# Fitting a nanobody to a SnoaL-like protein

The site on this SnoaL-like domain-containing protein from Actinomycetes poses a mixed chemical problem. Its strands present large hydrophobic side chains, while neighbouring loops and helices offer small residues, backbone groups and acids. A nanobody has to cover the greasy surface without leaving polar groups buried and unpaired.

Target sequence: MTDNTAHPRPDLPFDQRLQYLADRVEIQDLMVRYALGQDLHQAGDNGVLEQWDTVFAPEATVDYSAAGGPPLKDIHYRVLVDVMRGSDGSMSGLLKWQHFQGVSAVDVDGDTAVARTQHLHTHKGGLDGQGWNLIETGFFVDRLVRRPEGWRIVHRTLEIIWMDSFPTV

Starting nanobody: EVQLVESGGGLVQPGGSLRLSCAASGFYFDVNFMSWVRQAPGKGLEWVATISPDGDSTDYVDSVKGRFTISRDNAKKSLYLQMNSLRAEDTAVYYCAKGFYGSRQPTSRGQGTLVTVSS

Here is the predicted structure of the unmutated complex.
Amino acid sequence: MTDNTAHPRPDLPFDQRLQYLADRVEIQDLMVRYALGQDLHQAGDNGVLEQWDTVFAPEATVDYSAAGGPPLKDIHYRVLVDVMRGSDGSMSGLLKWQHFQGVSAVDVDGDTAVARTQHLHTHKGGLDGQGWNLIETGFFVDRLVRRPEGWRIVHRTLEIIWMDSFPTV
Amino acid sequence: EVQLVESGGGLVQPGGSLRLSCAASGFYFDVNFMSWVRQAPGKGLEWVATISPDGDSTDYVDSVKGRFTISRDNAKKSLYLQMNSLRAEDTAVYYCAKGFYGSRQPTSRGQGTLVTVSS
Repeated sequence: MTDNTAHPRPDLPFDQRLQYLADRVEIQDLMVRYALGQDLHQAGDNGVLEQWDTVFAPEATVDYSAAGGPPLKDIHYRVLVDVMRGSDGSMSGLLKWQHFQGVSAVDVDGDTAVARTQHLHTHKGGLDGQGWNLIETGFFVDRLVRRPEGWRIVHRTLEIIWMDSFPTV
Repeated sequence: EVQLVESGGGLVQPGGSLRLSCAASGFYFDVNFMSWVRQAPGKGLEWVATISPDGDSTDYVDSVKGRFTISRDNAKKSLYLQMNSLRAEDTAVYYCAKGFYGSRQPTSRGQGTLVTVSS
């Protein structure tokens, strides 16, 4: 997405403007539902797909190479869950997390859309009684399609702006 | 289940060198940042170095910069620390550690390998 003016266009007929706004709201609900997939399922609960199967299209892929390098480029979203969760996952040892999503910049074109969503991801970890926090900020860049069941993400790219960790006070 | 097994520690004179190794298993090694942390006698855990999953980015605590080099071999699921110009204050138990992202604080560590720098 390169268009920073993703607002309803005043030159559209009213019915088309209303549909465009409705589409943007539904797409924003997907971003929230993605975050709930992570945040309703804390350590010991790997049920992320309860939400994510209603967020991603069945064929959807993700590029999380910013976090884990080339092995995480263009993988199926269910593979990403396998890599992140469980006792052998990258999130093992974390205690709590929260995935805040901002309001998305969305550009809808018929039955396809592109979205850019700011994120603020927070993680609480600990080892041997010593706690710490990690903050990761960045963007999700999404391609979406309208399906019979509603809008779905078909490709998500994770971009990281910065991350830093600090001890728990 | 994460398993990290350190080796290569020992007694060395000031100015000497050691190479520490860590064998990793039970997790997706090649997608994780890996670190070395150490604990000197009577002190808390100190972060020493971190390396990115692909090995292209490294970071070090100031006191070891220019003397220590972290590296990894993803095919062998192994992490290394080359320690040169060792000093008495480097005496510690050294732990291989799995973090989360580029965190300096670990989520898991091994049992450690003792490095003693003494005349």

All structures and binding effects described here are computed, and none is measured. Numbering runs sequentially along each chain and follows no antibody scheme. Each candidate is made from the current lead, the best design up to that point, and compared with it.

## 1. Positions 28 and 33

In the binder's CDR1, we change tyrosine 28 to histidine and phenylalanine 33 to tyrosine. Tyr28 rests against target Val83 and Asp88, while Phe33 grazes target Ala67.

With both substitutions, the binder is predicted to hold the target more firmly, and this becomes the current lead. His28 stays against Val83 and hydrogen-bonds to the backbone of target Asp82, while Tyr33 only brushes target Ala67 and Met163. The new bond may help, but the two effects cannot be separated.

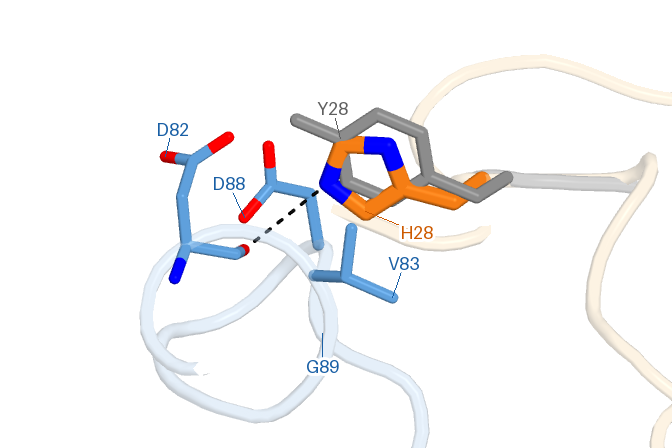
Tyrosine 28 (gray, old) to histidine (orange, new), with target Asp82, Val83 and Asp88 in blue. Only one of the repeated predictions is pictured each time, with dashes for its possible hydrogen bonds; the description keeps to bonds found in a majority of the models.

## 2. Positions 33, 53 and 108

This candidate takes tyrosine 33 to isoleucine, proline 53 to leucine and serine 108 to glycine. Pro53, in CDR2, sits against target Gly68. Tyr33 has its light contacts, and Ser108, in CDR3, skims target Leu127.

The predicted interface is far worse than the current lead's. The binder can no longer be placed reliably, so there are no contacts to show which substitution is responsible.

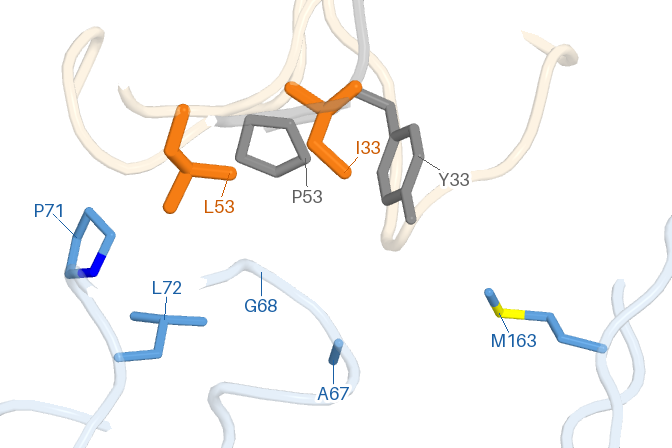
Proline 53 to leucine and tyrosine 33 to isoleucine, near target Ala67, Gly68 and Pro71.

## 3. Position 100

Next is phenylalanine 100 to serine, in CDR3. The ring lies among target Ser90, Met91, Leu94 and His123.

The prediction is a large loss of binding, with no dependable model of the complex. A small polar side chain probably cannot replace the hydrophobic surface that the ring buries.

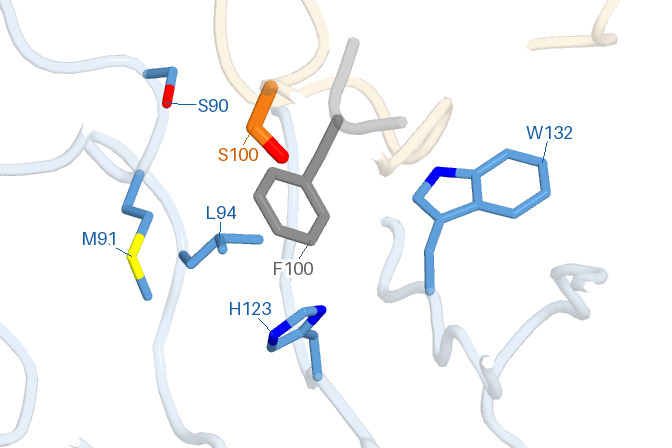
Phenylalanine 100 to serine, among target Met91, Leu94 and His123.

## 4. Positions 28 and 105

Here we return histidine 28 to tyrosine and change glutamine 105 to phenylalanine. His28 bonds to the target's Asp82 backbone, and Gln105, in CDR3, leans on target Trp132.

With this pair, the binder is expected to hold less firmly. Tyr28 only just reaches target Asp88, and Phe105 lies against target Leu134 and Met163 through Ser165. Binder Lys98 and Pro106 also lose their hydrogen bonds to the target, which suggests that CDR3 is displaced.

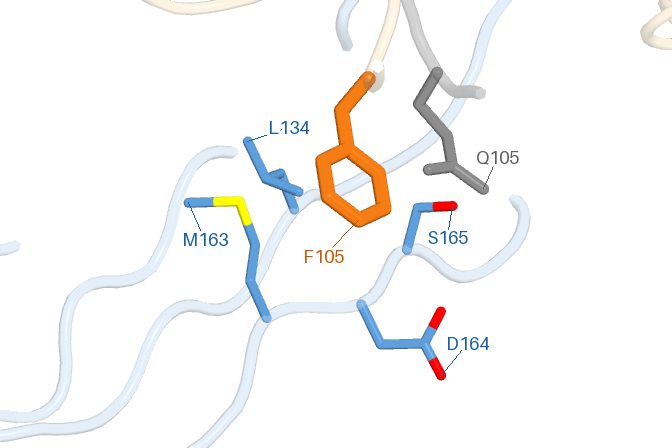
Glutamine 105 to phenylalanine near target Leu134, Met163 and Ser165, with the old binder overlaid on the new pose.

## 5. Position 32

The substitution is asparagine 32 to threonine, at a CDR1 position in marginal contact with target Ser90.

The modelled interface is about as good as that of the current lead, which stays. Thr32 makes no persistent contact, and binder Lys98 gains a hydrogen bond to target Ser92. The asparagine apparently contributes little.

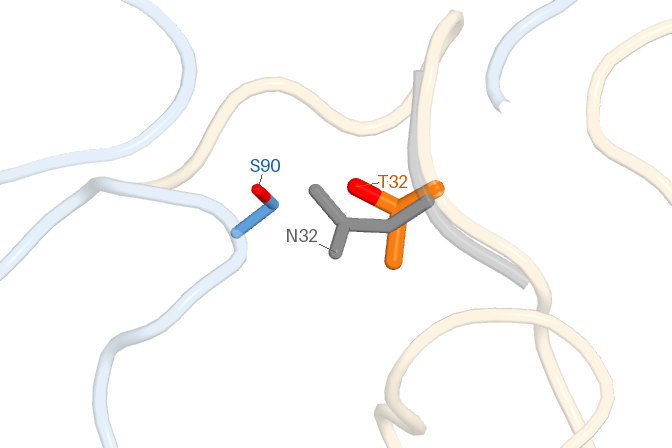
Asparagine 32 to threonine, beside target Ser90.

## 6. Position 53

Now consider proline 53 to asparagine, where the ring meets target Gly68.

Predicted binding falls, although Asn53 hydrogen-bonds to the Gly68 backbone. Proline's rigidity and close fit may be worth more than a bond that must compete with water.

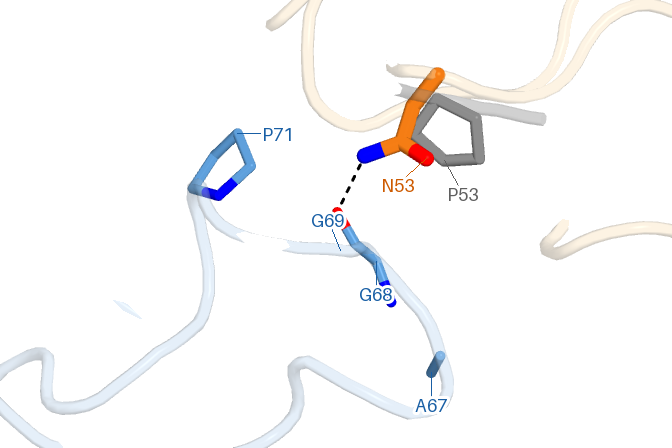
Proline 53 to asparagine, beside target Gly68, Gly69 and Pro71.

## 7. Positions 53, 54 and 103

This candidate combines proline 53 to glycine, aspartate 54 to glutamate and serine 103 to valine. In CDR2, Pro53 contacts target Gly68 and Asp54 grazes target Pro70. In CDR3, Ser103 touches target Trp132 and hydrogen-bonds to target Ser165.

With all three, the computed hold is weaker. Glu54 reaches target Pro70 and Pro71, and Val103 adds target Leu134, but Gly53 loses contact and the serine's bond disappears. Either loss could outweigh the added packing.

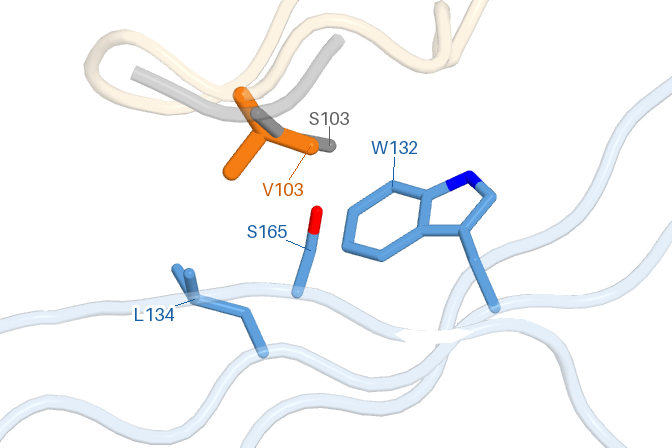
Serine 103 to valine, with target Trp132, Leu134 and Ser165.

## 8. Position 27

We change phenylalanine 27 to asparagine, removing a CDR1 ring that lies against target Asp88.

The predicted interface roughly equals the current lead's, so the change is not kept. Asn27 bonds to Asp88 through its own backbone, and binder His28 gains a bond to target Asp82, while binder Val31 leaves target Pro71. These shifts may cancel.

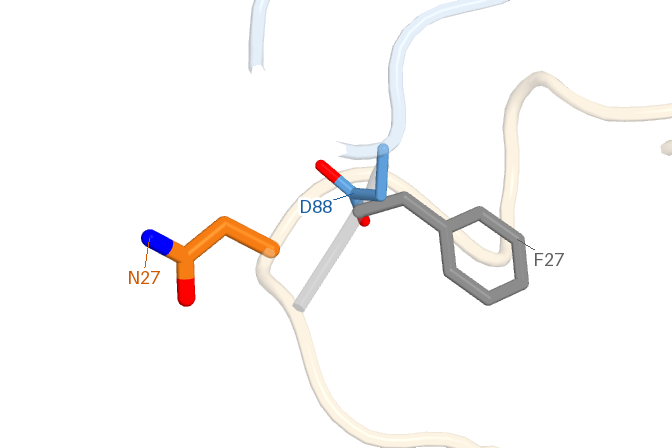
Phenylalanine 27 to asparagine beside target Asp88, with the old binder overlaid on the new pose.

## 9. Positions 54 and 105

Next come aspartate 54 to tyrosine and glutamine 105 to tyrosine. Asp54 lightly touches target Pro70, and Gln105 rests on target Trp132.

The prediction is sharply reduced binding. Tyr54 covers target Pro70 and Pro71, and Tyr105 meets target Trp132 and Ser165, but binder Pro106 loses its backbone bond to Trp132. Both candidates with a ring at 105 lose that bond, which hints at crowding, though neither tests the ring alone.

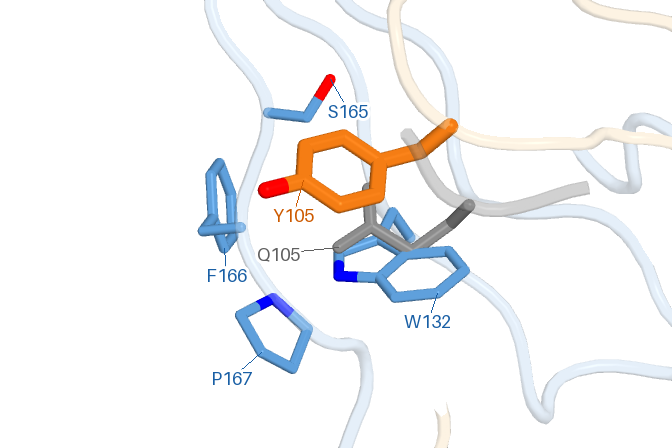
Glutamine 105 to tyrosine, near target Trp132, Ser165 and Phe166.

## 10. Position 27

Changing phenylalanine 27 to histidine puts a more polar ring beside target Asp88.

With histidine, the binder is predicted to hold about as firmly, and the current lead stands. Like asparagine, His27 bonds to Asp88 through its backbone. The position seems tolerant, perhaps because that bond needs no particular side chain.

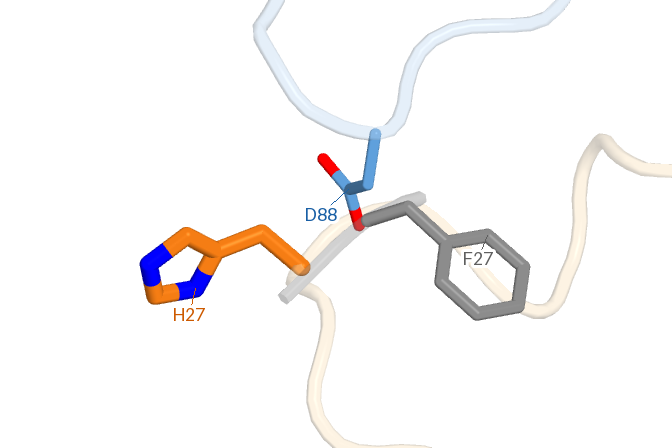
Phenylalanine 27 to histidine beside target Asp88, with the old binder overlaid on the new pose.

## 11. Position 103

Here serine 103 to valine appears alone. The serine contacts target Trp132 and bonds to target Ser165.

The computed interface is worse than the current lead's. Val103 touches both residues and target Leu134, but has no hydroxyl to make the bond. That polar pairing probably matters more than extra hydrophobic contact.

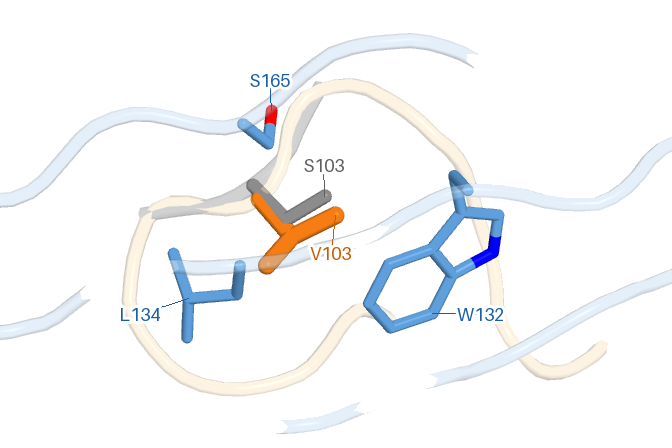
Serine 103 to valine, among target Trp132, Leu134 and Ser165.

## 12. Position 102

Now take glycine 102 to arginine, at a CDR3 position that scarcely reaches target Met163.

Predicted binding improves, and Arg102 joins the current lead. It lies against Met163, where its long aliphatic stem plausibly suits the methionine. Nearby adjustments may contribute too: binder Tyr33 settles on target Gly68, and binder Pro53 moves to target Pro71.

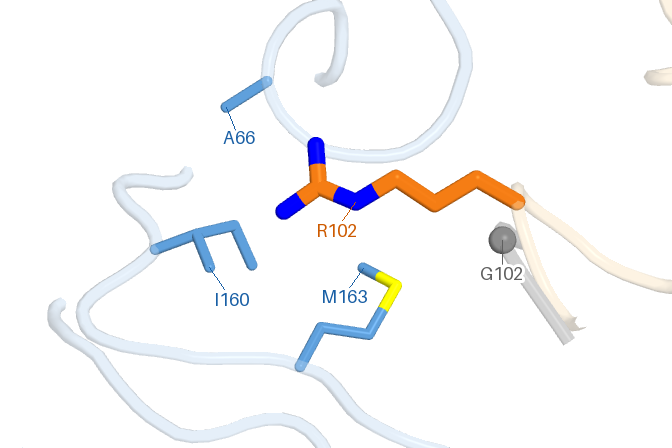
Glycine 102 to arginine, near target Ala66, Ile160 and Met163.

## 13. Positions 33 and 102

We pair tyrosine 33 to phenylalanine with arginine 102 to proline. The old residues contact target Gly68 and Met163, respectively.

With these substitutions, the binder is expected to hold far less firmly. Pro102 still meets Met163, but Phe33 merely brushes target Ala67, and binder Ser103 loses its bond to target Ser165. Proline may distort CDR3, although this pair cannot establish that.

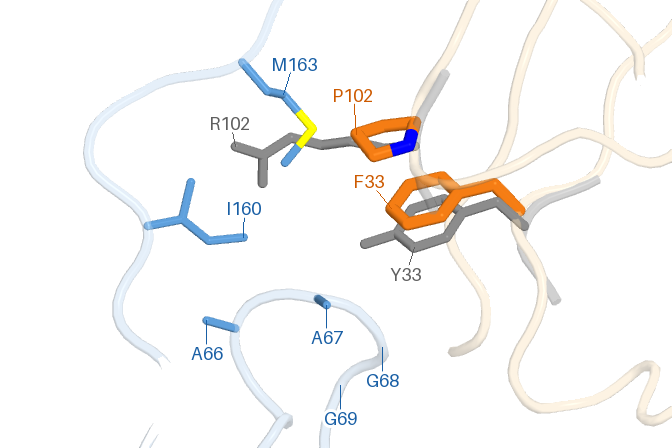
Arginine 102 to proline and tyrosine 33 to phenylalanine, near target Ala67, Gly68 and Met163.

## 14. Positions 98, 101 and 106

Within CDR3, we change lysine 98 to arginine, tyrosine 101 to isoleucine and proline 106 to isoleucine. Lys98 bonds to the target backbone at Ser90 and Ser92. Tyr101 contacts target Ala67, Gly68, Met84, Glu136 and Met163, while Pro106 touches target Leu127 and bonds to target Trp132.

The predicted interface is better, and all three substitutions carry forward. Arg98 bonds to target Ser92 and the Gly89 backbone, Ile101 fits among target Ala67, Leu134 and Met163, and Ile106 preserves the proline's contacts. Binder Arg102 gains a backbone-to-backbone bond with Ala67, and binder Gln105 takes over the bond to target Ser165 from Ser103. The loop probably seats better as a whole, but no single substitution can be credited.

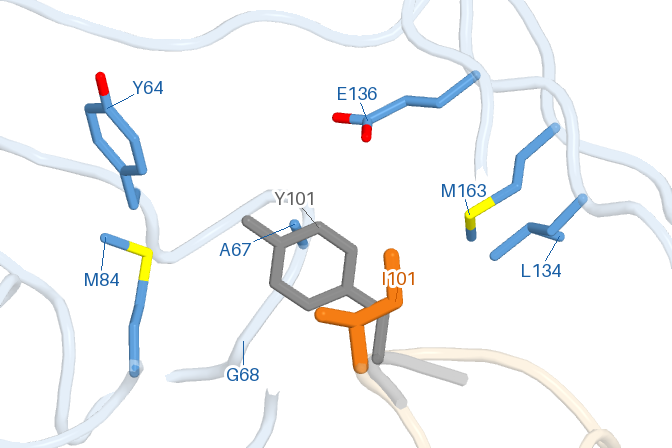
Tyrosine 101 to isoleucine, among target Ala67, Leu134, Glu136 and Met163.

## 15. Position 30

Next is aspartate 30 to serine, where CDR1 skims target Pro71.

The prediction is essentially unchanged binding, so aspartate stays. Ser30 makes the same faint contact, suggesting that the charge matters little here.

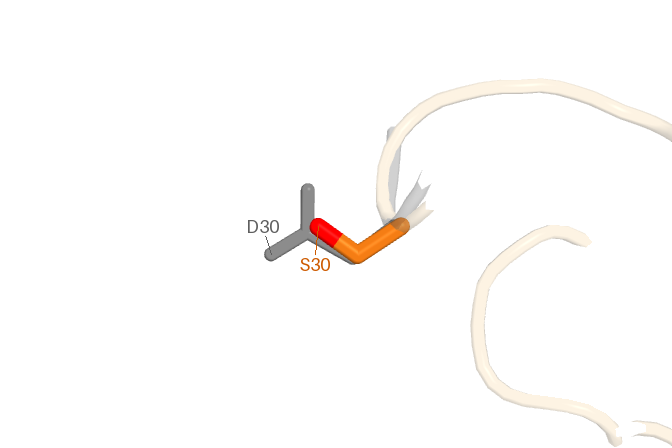
Aspartate 30 to serine, with no target residue close enough to draw.

## 16. Position 99

This candidate changes glycine 99 to threonine, at a CDR3 position with no lasting target contact.

With threonine, the binder is predicted to hold more firmly, and it becomes the current lead. Thr99 makes no steady contact either, though binder Ile101 now reaches target Glu136. The contacts explain little, but threonine may restrict the loop to a useful shape.

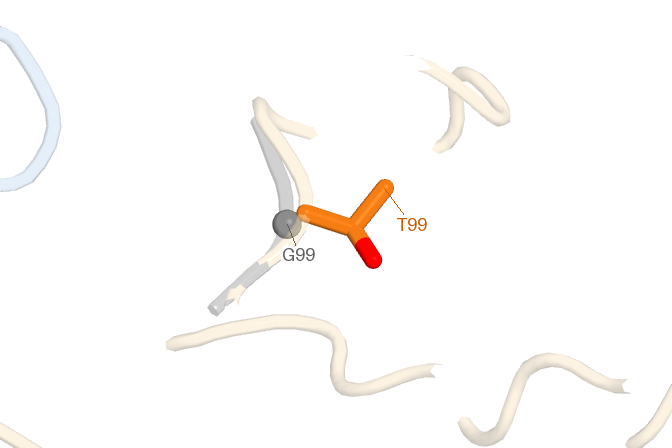
Glycine 99 to threonine, with no target residue near enough to show.

## 17. Position 33

Changing tyrosine 33 to glycine removes the ring lying on target Gly68.

The modelled interface is far worse than the current lead's. Gly33 loses touch with the target, and binder Pro53, Ile101 and Arg102 lose contact with target Pro71, Glu136 and Met163, respectively. The ring probably braces the neighbouring loops.

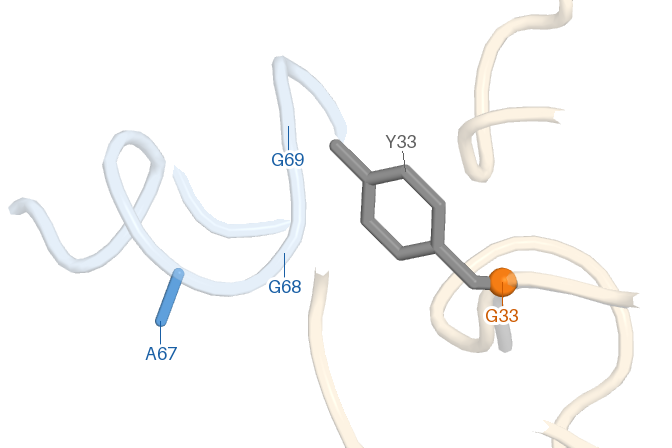
Tyrosine 33 to glycine, beside target Ala67, Gly68 and Gly69.

## 18. Position 33

Changing tyrosine 33 to phenylalanine removes only the hydroxyl from the ring against target Gly68.

Predicted binding is about the same, and tyrosine stays. Phe33 keeps the contact, so the ring appears to be what counts. This also points to proline as the likelier problem in candidate 13, although the surrounding sequence differs.

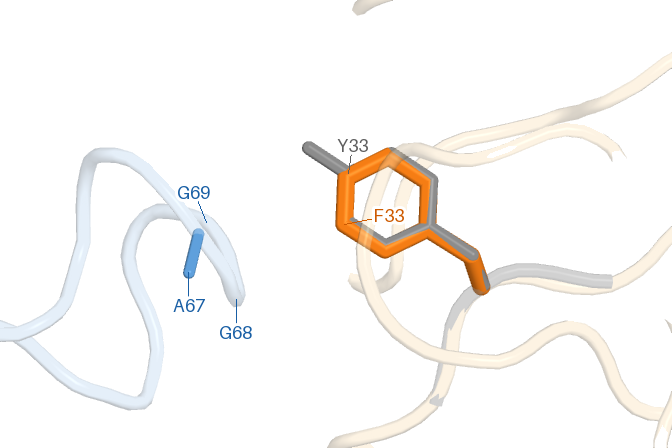
Tyrosine 33 to phenylalanine, beside target Ala67, Gly68 and Gly69.

## What this target wants

The best design is candidate 16, predicted to bind far better than the starting nanobody. It carries His28, Tyr33, Arg98, Thr99, Ile101, Arg102 and Ile106.

Final sequence: EVQLVESGGGLVQPGGSLRLSCAASGFHFDVNYMSWVRQAPGKGLEWVATISPDGDSTDYVDSVKGRFTISRDNAKKSLYLQMNSLRAEDTAVYYCARTFIRSRQITSRGQGTLVTVSS

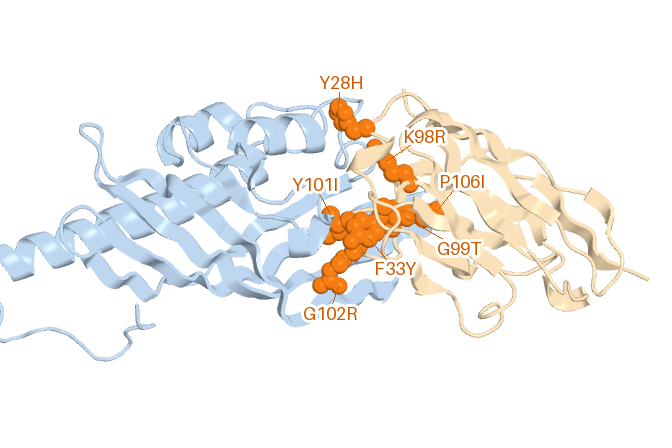
The final complex, with the target pale blue, the binder pale orange and the substituted side chains as orange spheres.

The predictions favor a CDR3 that covers the target's hydrophobic strands. Binder Phe100 lies against target Leu94, His123, Trp132 and Leu134, while binder Ile101 and Arg102 meet target Met163, and binder Ile106 meets target Leu127. Polar links surround this patch: binder Arg98 to target Gly89 and Ser92, binder Gln105 to target Ser165, and the Ile106 backbone to target Trp132. Framework Arg109 adds a salt bridge to target Asp128, though its value is untested.

In support, the predictions favor an aromatic ring at binder position 33, proline at 53 and threonine over glycine at 99. Positions 27, 30 and 32 tolerate the substitutions tried. The changes to avoid are stripping the ring from 33 or 100 and trading the hydrogen bond to target Ser165 for hydrophobic contact. Proline at 102 and aromatic residues at 105 also look unfavorable, though that evidence comes only from combined substitutions.